The binder covered a surface formed by a strand of the target, the acidic loop following it, a tyrosine-bearing loop and neighbouring helices. The target was a phage ABA sandwich domain-containing protein from Bacillus, and the binder a nanobody. All structures, and all reported gains and losses, were computational estimates rather than measurements.

Target: MKSSEVNKLIASTVLGYEVTEHFIVREGRRSGIPTYNNNLAHAWKVVEKMKDDYGFNFELSADSDHYLGYRCRFQLNEVNFSTTDEDPASAICIAALQAIKELRK

Starting nanobody: QVQLVESGGGLVQPGGRLRLSCAASGFTDFISAMQWYRQSPGTERELVAAIGLSLGRTDYGDSVKGRFTISRDNAKTTVYLEMNSLKPEDTATYYCSARRFSQLYWGRGTQVTVSS

This is the structural model for those sequences.
């Protein structure tokens, strides 16, 4: 899945925005889609949404041997999803998408 | 789901060189890292080299630092292990591994034998 597709899915399915091919649409106005998956400040909005609005437990840890990178885990009830990426923003976004997908089954 | 096929193993003299390849196929989206491990009979698998597919950071086992180089192709579905200054102690089955999400996938391995 391309990086731009991940960011559109984050904006729409996790954050709840109306999203077109290139824009978030709010009150008839368009803005660019943030790069949630390679900017940690943007990814932190995803963490806050998952914690505060969905109620997920959140865990982010660094691999001490340096080859696994960062592991992000979201857990709520039976949903328990984690992923590892050398970019922590990517780990957050991918884990959030999979956790929301499982939650909505 | 993810299939990994190693190639490039063989018999080589001490001081020689080999290049291993590992091609990933199947569900290769969201692969975040690929690695080479090795194992000799009666031992546990040990990490040889790892490369991250997002940023390209690398890591190496202590015994191969400076002699082995891991790299990847532009499509990020094939990784290579360039092995230089080979020693008899490098004799092992070399396994490719890929991490997709939090799960590891393994290849069948390729034999490298270093002997005079």
């Amino acid at each position: 899945m391309k990086s731009s597709e991940v960011n559109k899915l984050i904006a729409s399915t996790v954050l709840g925005y109306e999203v077109t091919e290139h824009f978030i649409v709010r009150e008839g106005r368009r803005s660019g889609i943030p790069t949630y998956n390679n900017n940690l400040a943007h990814a932190w909005k995803v963490v806050e949404k998952m914690k505060d609005d969905y109620g997920f437990n959140f865990e982010l840890s660094a691999d001490s041997d340096h080859y696994l990178g960062y592991r992000c885990r979201f857990q709520l009830n039976e949903v328990n999803f984690s992923t590892t990426d050398e970019d922590p923003a990517s780990a957050i976004c991918i884990a959030a998408l999979q956790a929301i997908k499982e939650l909505r089954k | 789901q993810v299939q990994l096929v190693e190639s490039g193993g063989g018999l080589v003299q001490p001081g020689g060189r080999l290049r291993l390849s590992c091609a990933a196929s199947g569900f290769t989206d969201f692969i975040s890292a690929m690695q080479w491990y090795r194992q000799s009979p009666g031992t546990e698998r040990e990490l040889v080299a790892a490369i991250g597919l997002s940023l390209g950071r690398t890591d190496y086992g202590d015994s191969v630092k400076g002699r082995f180089t891991i790299s990847r192709d532009n499509a990020k579905t094939t990784v290579y292990l360039e092995m230089n200054s080979l020693k008899p102690e490098d004799t092992a089955t070399y396994y490719c591994s890929a991490r997709r999400f939090s799960q590891l996938y393994w290849g069948r391995g390729t034999q490298v034998t270093v002997s005079s």

Numbering is sequential along each chain, with no antibody scheme applied. Edits always refer to the binder, and each mutant was built from and compared with the working design, the best so far.

Mutant 1 carried F101Q in CDR3. F101 had rested against target F81, T83, I94 and Q98 and shared a backbone hydrogen bond with T84. The edit was notable because it impaired predicted binding. No reliable pose emerged, suggesting that a polar amide suited this largely hydrophobic patch poorly.

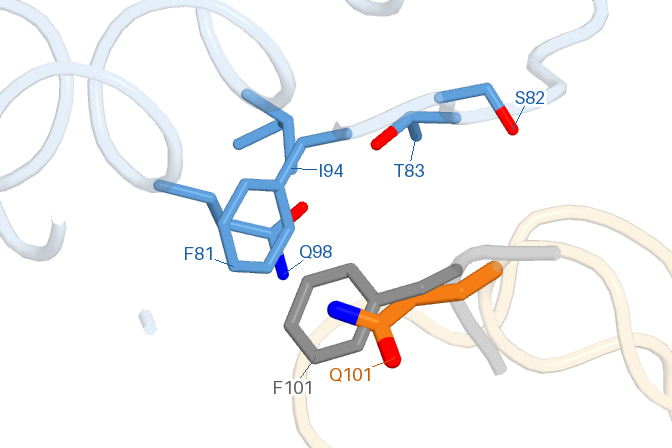
F101Q near target F81, T83, I94 and Q98, with the old side chain gray, the new one orange and target residues blue. In every panel, a dashed line is a polar contact in that particular model; the discussion ignores those that don't recur across predictions.

Mutant 2 combined D29N in CDR1 with G52P in CDR2, whose original residues grazed target M1 and E86, respectively. This variant lost much of its predicted affinity and could not be placed with confidence. Proline may have distorted CDR2, although neither edit was isolated.

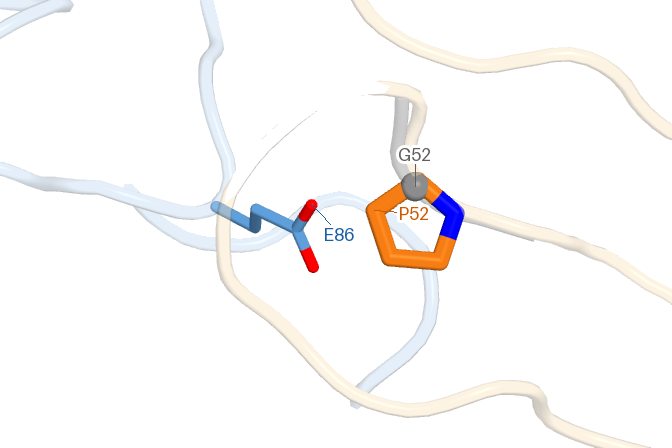
G52P near target E86, overlaid on the earlier design's pose.

Mutant 3 introduced L55N in CDR2, where leucine lay against target E86 and bonded to it through the backbone. The edit was expected to lower affinity sharply. The pose became uncertain. Since asparagine retains the same backbone groups, the loss of nonpolar bulk was a plausible cause.

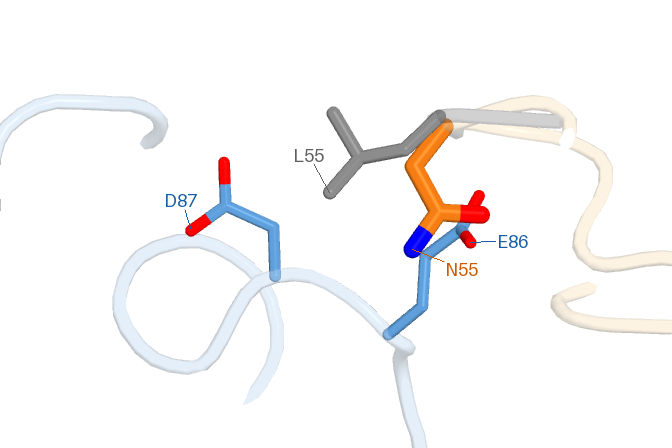
L55N near target E86 and D87, overlaid on the earlier design's pose.

Mutant 4 paired L55A with F101P, replacing the leucine beside target E86 and the ring against F81, T83, I94 and Q98. Versus the working design, it was predicted to bind far worse, with no dependable pose. Both side chains shrank, and proline lacks the backbone NH used in strand pairing, so either edit could have contributed.

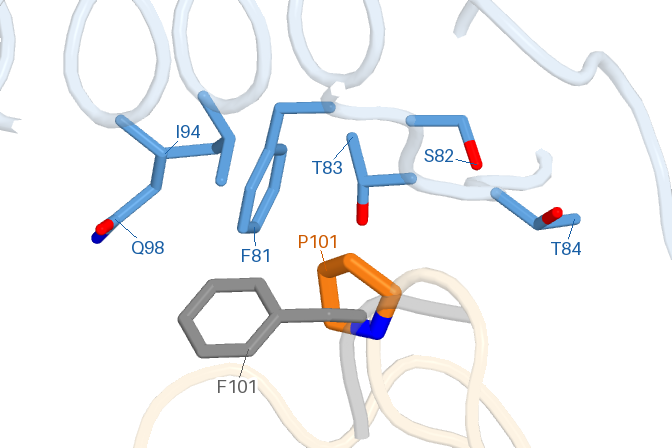
F101P near target F81, T83, T84, I94 and Q98, overlaid on the earlier design's pose.

Mutant 5 carried F30M in CDR1 and F101I. F30 had contacted target M1 and I94, the latter shared with F101. The pair greatly impaired modelled binding and left the pose unresolved. Hydrophobicity alone was apparently insufficient when both rings around I94 were replaced.

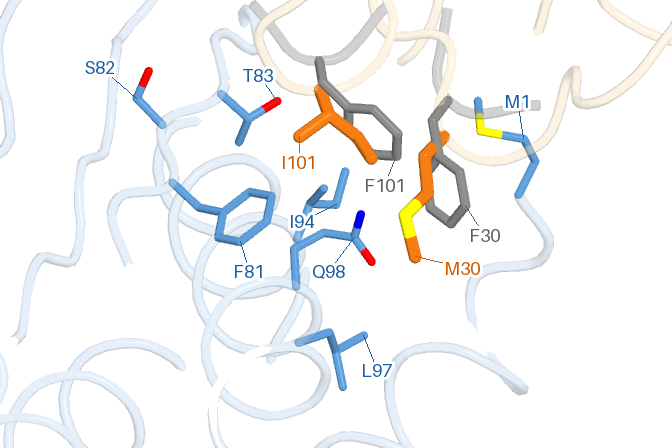
F101I and F30M near target M1, F81, I94 and Q98.

Mutant 6 combined D29S, S54D and R57Q. D29 had brushed target M1, while in CDR2, S54 hydrogen-bonded to D85, and both S54 and R57 bonded to E86 through their backbones. The variant lost substantial predicted affinity and had no reliable pose. Adding an acid and removing a base beside the acidic loop may have caused repulsion.

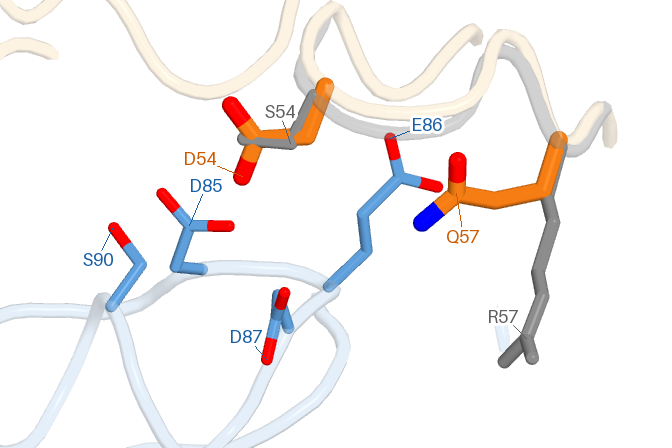
S54D and R57Q near target D85, E86 and D87, overlaid on the earlier design's pose.

Mutant 7 carried S54K alone, replacing the serine bonded to target D85 and E86. The edit was expected to raise affinity and entered the working design. Lysine gave up the D85 bond but kept the backbone bond to E86, formed a salt bridge with D87, and hydrogen-bonded to N38, S90 and the N37 backbone. Its reach and positive charge probably outweighed the loss of binder F101's contact with target T83.

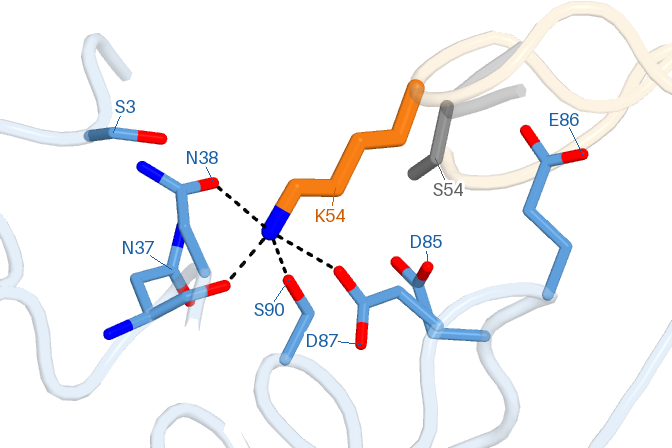
S54K near target N37, N38, E86, D87 and S90.

Mutant 8 introduced S102D in CDR3, where serine hydrogen-bonded to target S82. Versus the working design, it was predicted to bind better and was retained. Aspartate lay against S82, formed a salt bridge with R71 and hydrogen-bonded to T84. Charge complementarity again seemed responsible, here with a basic target residue.

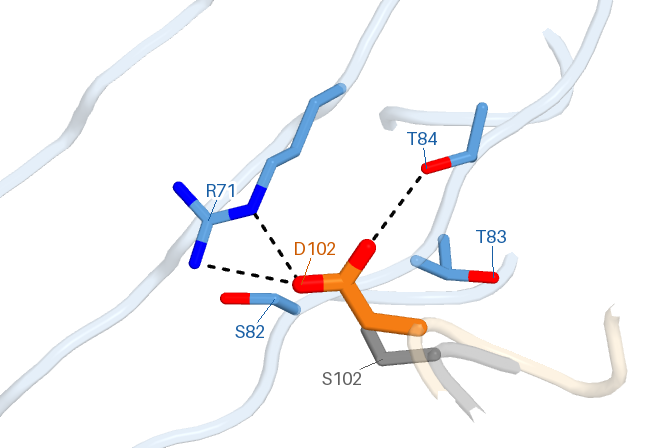
S102D near target R71, S82 and T84.

Mutant 9 combined A33G in CDR1 with L53F and L55F in CDR2. A33 had no steady contact, both leucines made backbone bonds to target E86, and L55 also rested on it. The set was of interest because it improved predicted binding, and all three edits were kept. G33 made no steady contact and F53 only grazed E86, but F55 covered both E86 and D87. Binder R57 also settled against E86, and F101 gained contacts with target F81 and T83. The broader ring at 55 may have helped, though it was not tested alone.

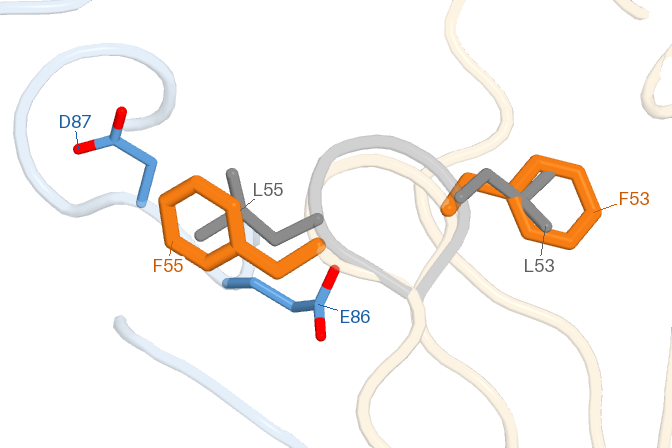
L55F and L53F near target E86 and D87.

Mutant 10 carried K54L, replacing the lysine that engaged target N37, N38, E86, D87 and S90. The variant lost much of its computed affinity. Leucine contacted only E86, and binder G56 lost its backbone bond to that residue. This supported the inference that lysine's charged tip mattered more than its hydrocarbon stem.

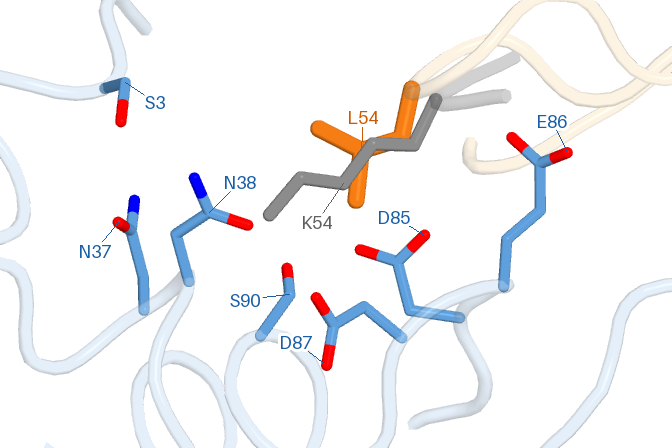
K54L near target N37, N38, E86, D87 and S90.

Mutant 11 introduced G52D, where glycine lightly touched target L68 and E86. The edit was expected to lower affinity severely, and no trustworthy pose was obtained. A side chain may have crowded this position, with repulsion from E86 a possible added cost.

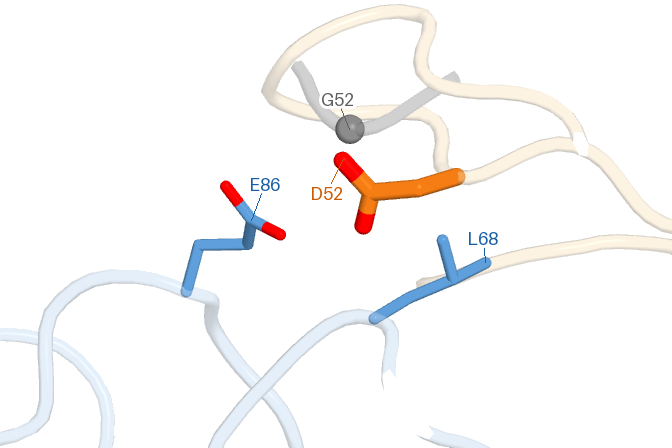
G52D near target L68 and E86.

Mutant 12 paired D59Q in CDR2 with R99L in CDR3. D59 had contacted target L68, and R99 had contacted Y67 and T84. Versus the working design, the pair was predicted to bind better, and both edits were carried forward. Q59 lay against Y67 and hydrogen-bonded to the D65 and Y67 backbones, while L99 only brushed L68 and T84. Binder Q35 gained a hydrogen bond to Y67 and D102 one to S82, although F101 lost its backbone bonds to the strand. A better fit around Y67 may have explained the joint gain.

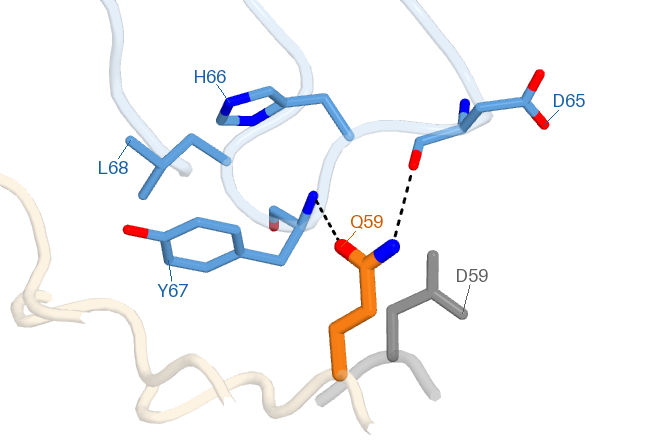
D59Q near target D65, Y67 and L68.

Mutant 13 combined F53L, F55R and D102S. Both phenylalanines made backbone bonds to target E86, F55 covered E86 and D87, and D102 engaged R71 and S82 through T84. The combination was notable because it greatly impaired predicted binding. L53 and R55 kept their backbone bonds, but R55 lost D87 and formed no salt bridge. S102 bonded to S82 and T83 without reaching R71, and binder S32 lost target T84 and D85. Losing the R71 salt bridge probably contributed.

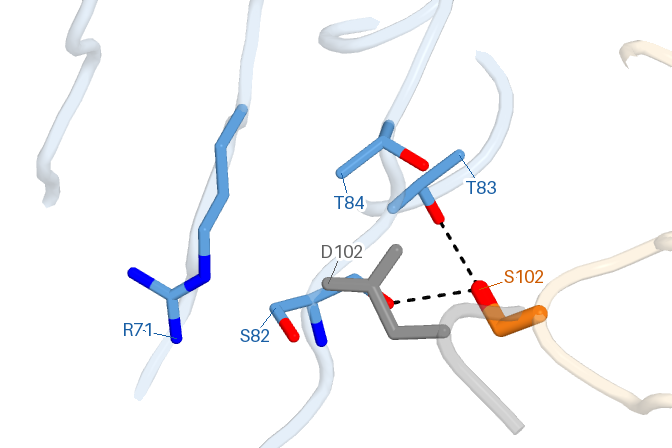
D102S near target R71, S82, T83 and T84.

Mutant 14 carried G33T and M34L in CDR1, together with F55Q. G33 and M34 had only skimmed target Y67, whereas F55 lay across E86 and D87. Predicted affinity fell steeply, and the pose was indeterminate. The result resembled that of the earlier amide at 55, but the CDR1 edits could also have been responsible.

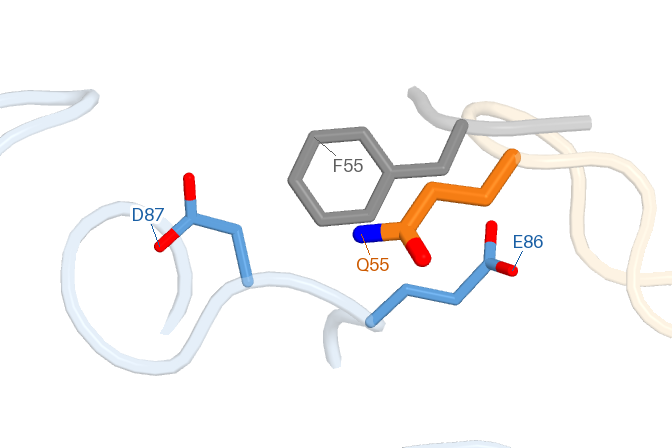
F55Q near target E86 and D87.

Mutant 15 paired G33V with G52L. Both glycines had grazed target Y67, and G52 also L68 and E86. The edits were expected to lower affinity markedly and yielded no credible pose. Light contact did not necessarily mean spare room, and the added bulk may have crowded the loops.

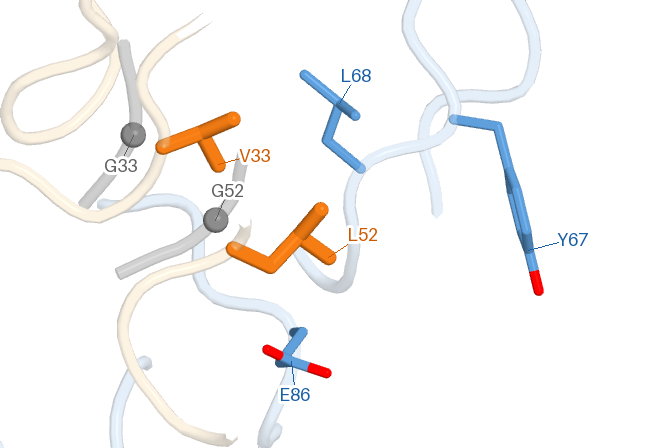
G52L and G33V near target Y67, L68 and E86.

Mutant 16 combined G52S with F101L. G52 lay close to target Y67, L68 and E86, and F101 now contacted I94 and Q98. Versus the working design, the mutant was predicted to bind worse. L101 retained only Q98. S52 contacted Y67 and hydrogen-bonded to E86, but binder F53, G56 and R57 lost their backbone bonds to E86, suggesting that even serine displaced the loop.

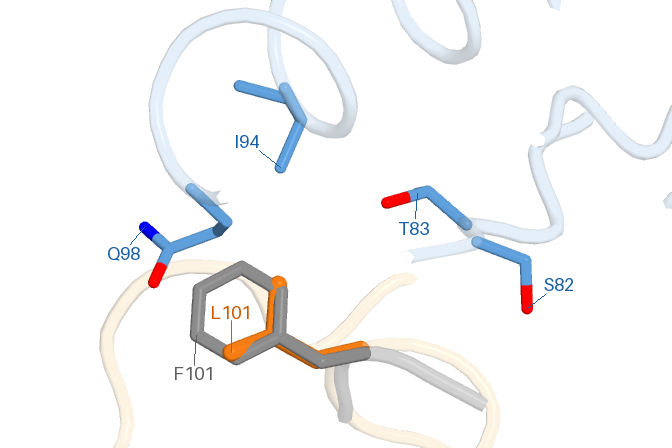
F101L near target I94 and Q98.

Mutant 17 paired F53L with F101L, replacing the residue backbone-bonded to target E86 and the ring against I94 and Q98. The pair was of interest because it improved predicted binding, and it became the working design. L53 kept its bond, L101 touched only Q98, and binder D29 gained a hydrogen bond to the target M1 backbone. These contacts did not clearly explain the gain, but the result pointed to G52S as the likelier liability in the previous mutant.

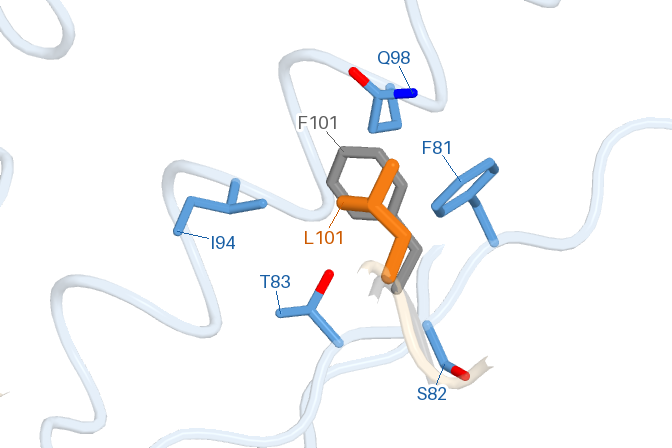
F101L near target F81, I94 and Q98.

Mutant 18 carried K54N and R57G. K54 had bridged to target D87 and bonded to N37, N38, E86 and S90, while R57 lay against E86 and bonded to it through the backbone. The variant lost much of its predicted affinity and lacked a reliable pose. Removing both positive charges beside the acidic loop was a likely cause.

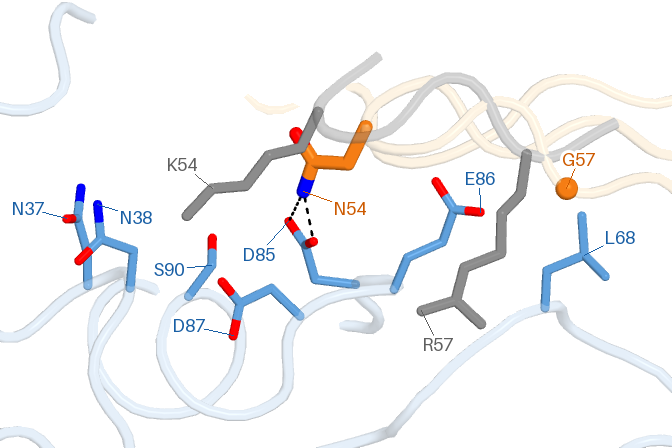
K54N and R57G near target N37, N38, E86, D87 and S90.

Mutant 17 was the best design overall, with a confidently modelled interface and far better predicted binding than the start. It carried A33G, S54K, L55F, D59Q, R99L, F101L and S102D, position 53 having returned to leucine.

Final nanobody: QVQLVESGGGLVQPGGRLRLSCAASGFTDFISGMQWYRQSPGTERELVAAIGLKFGRTQYGDSVKGRFTISRDNAKTTVYLEMNSLKPEDTATYYCSALRLDQLYWGRGTQVTVSS

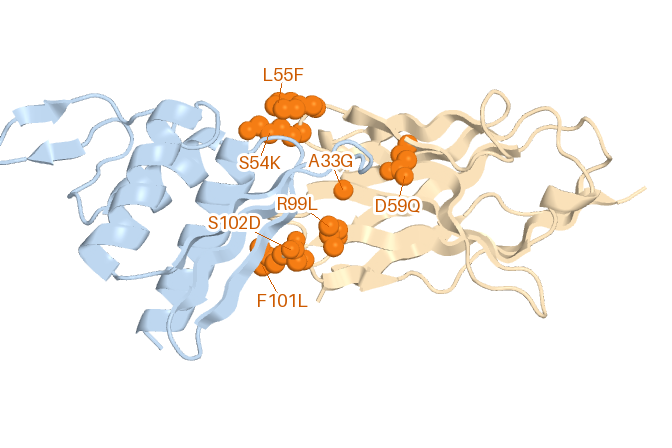
The final complex, with the target pale blue, the binder pale orange and side chains differing from the start shown as orange spheres.

The predictions favored a binder whose CDR2 backbone, from 53 to 57, held target E86, flanked by complementary charges: lysine at 54 for target D87, N37, N38 and S90, and aspartate at 102 for R71 and the S82–T84 strand. They also favored a large hydrophobic side chain at 55 over E86 and D87. Evidence from combined edits or retained contacts supported glutamines at 35 and 59 against Y67, phenylalanine at 30 against M1 and I94, arginine at 57 beside E86, and leucine or phenylalanine at 101 against Q98. The changes to avoid were replacing glycine at 52, removing the charge at 54 or 102, and placing polar residues at 55 or 101. Larger side chains at 33 also appeared unfavorable, although they were tested only alongside other edits.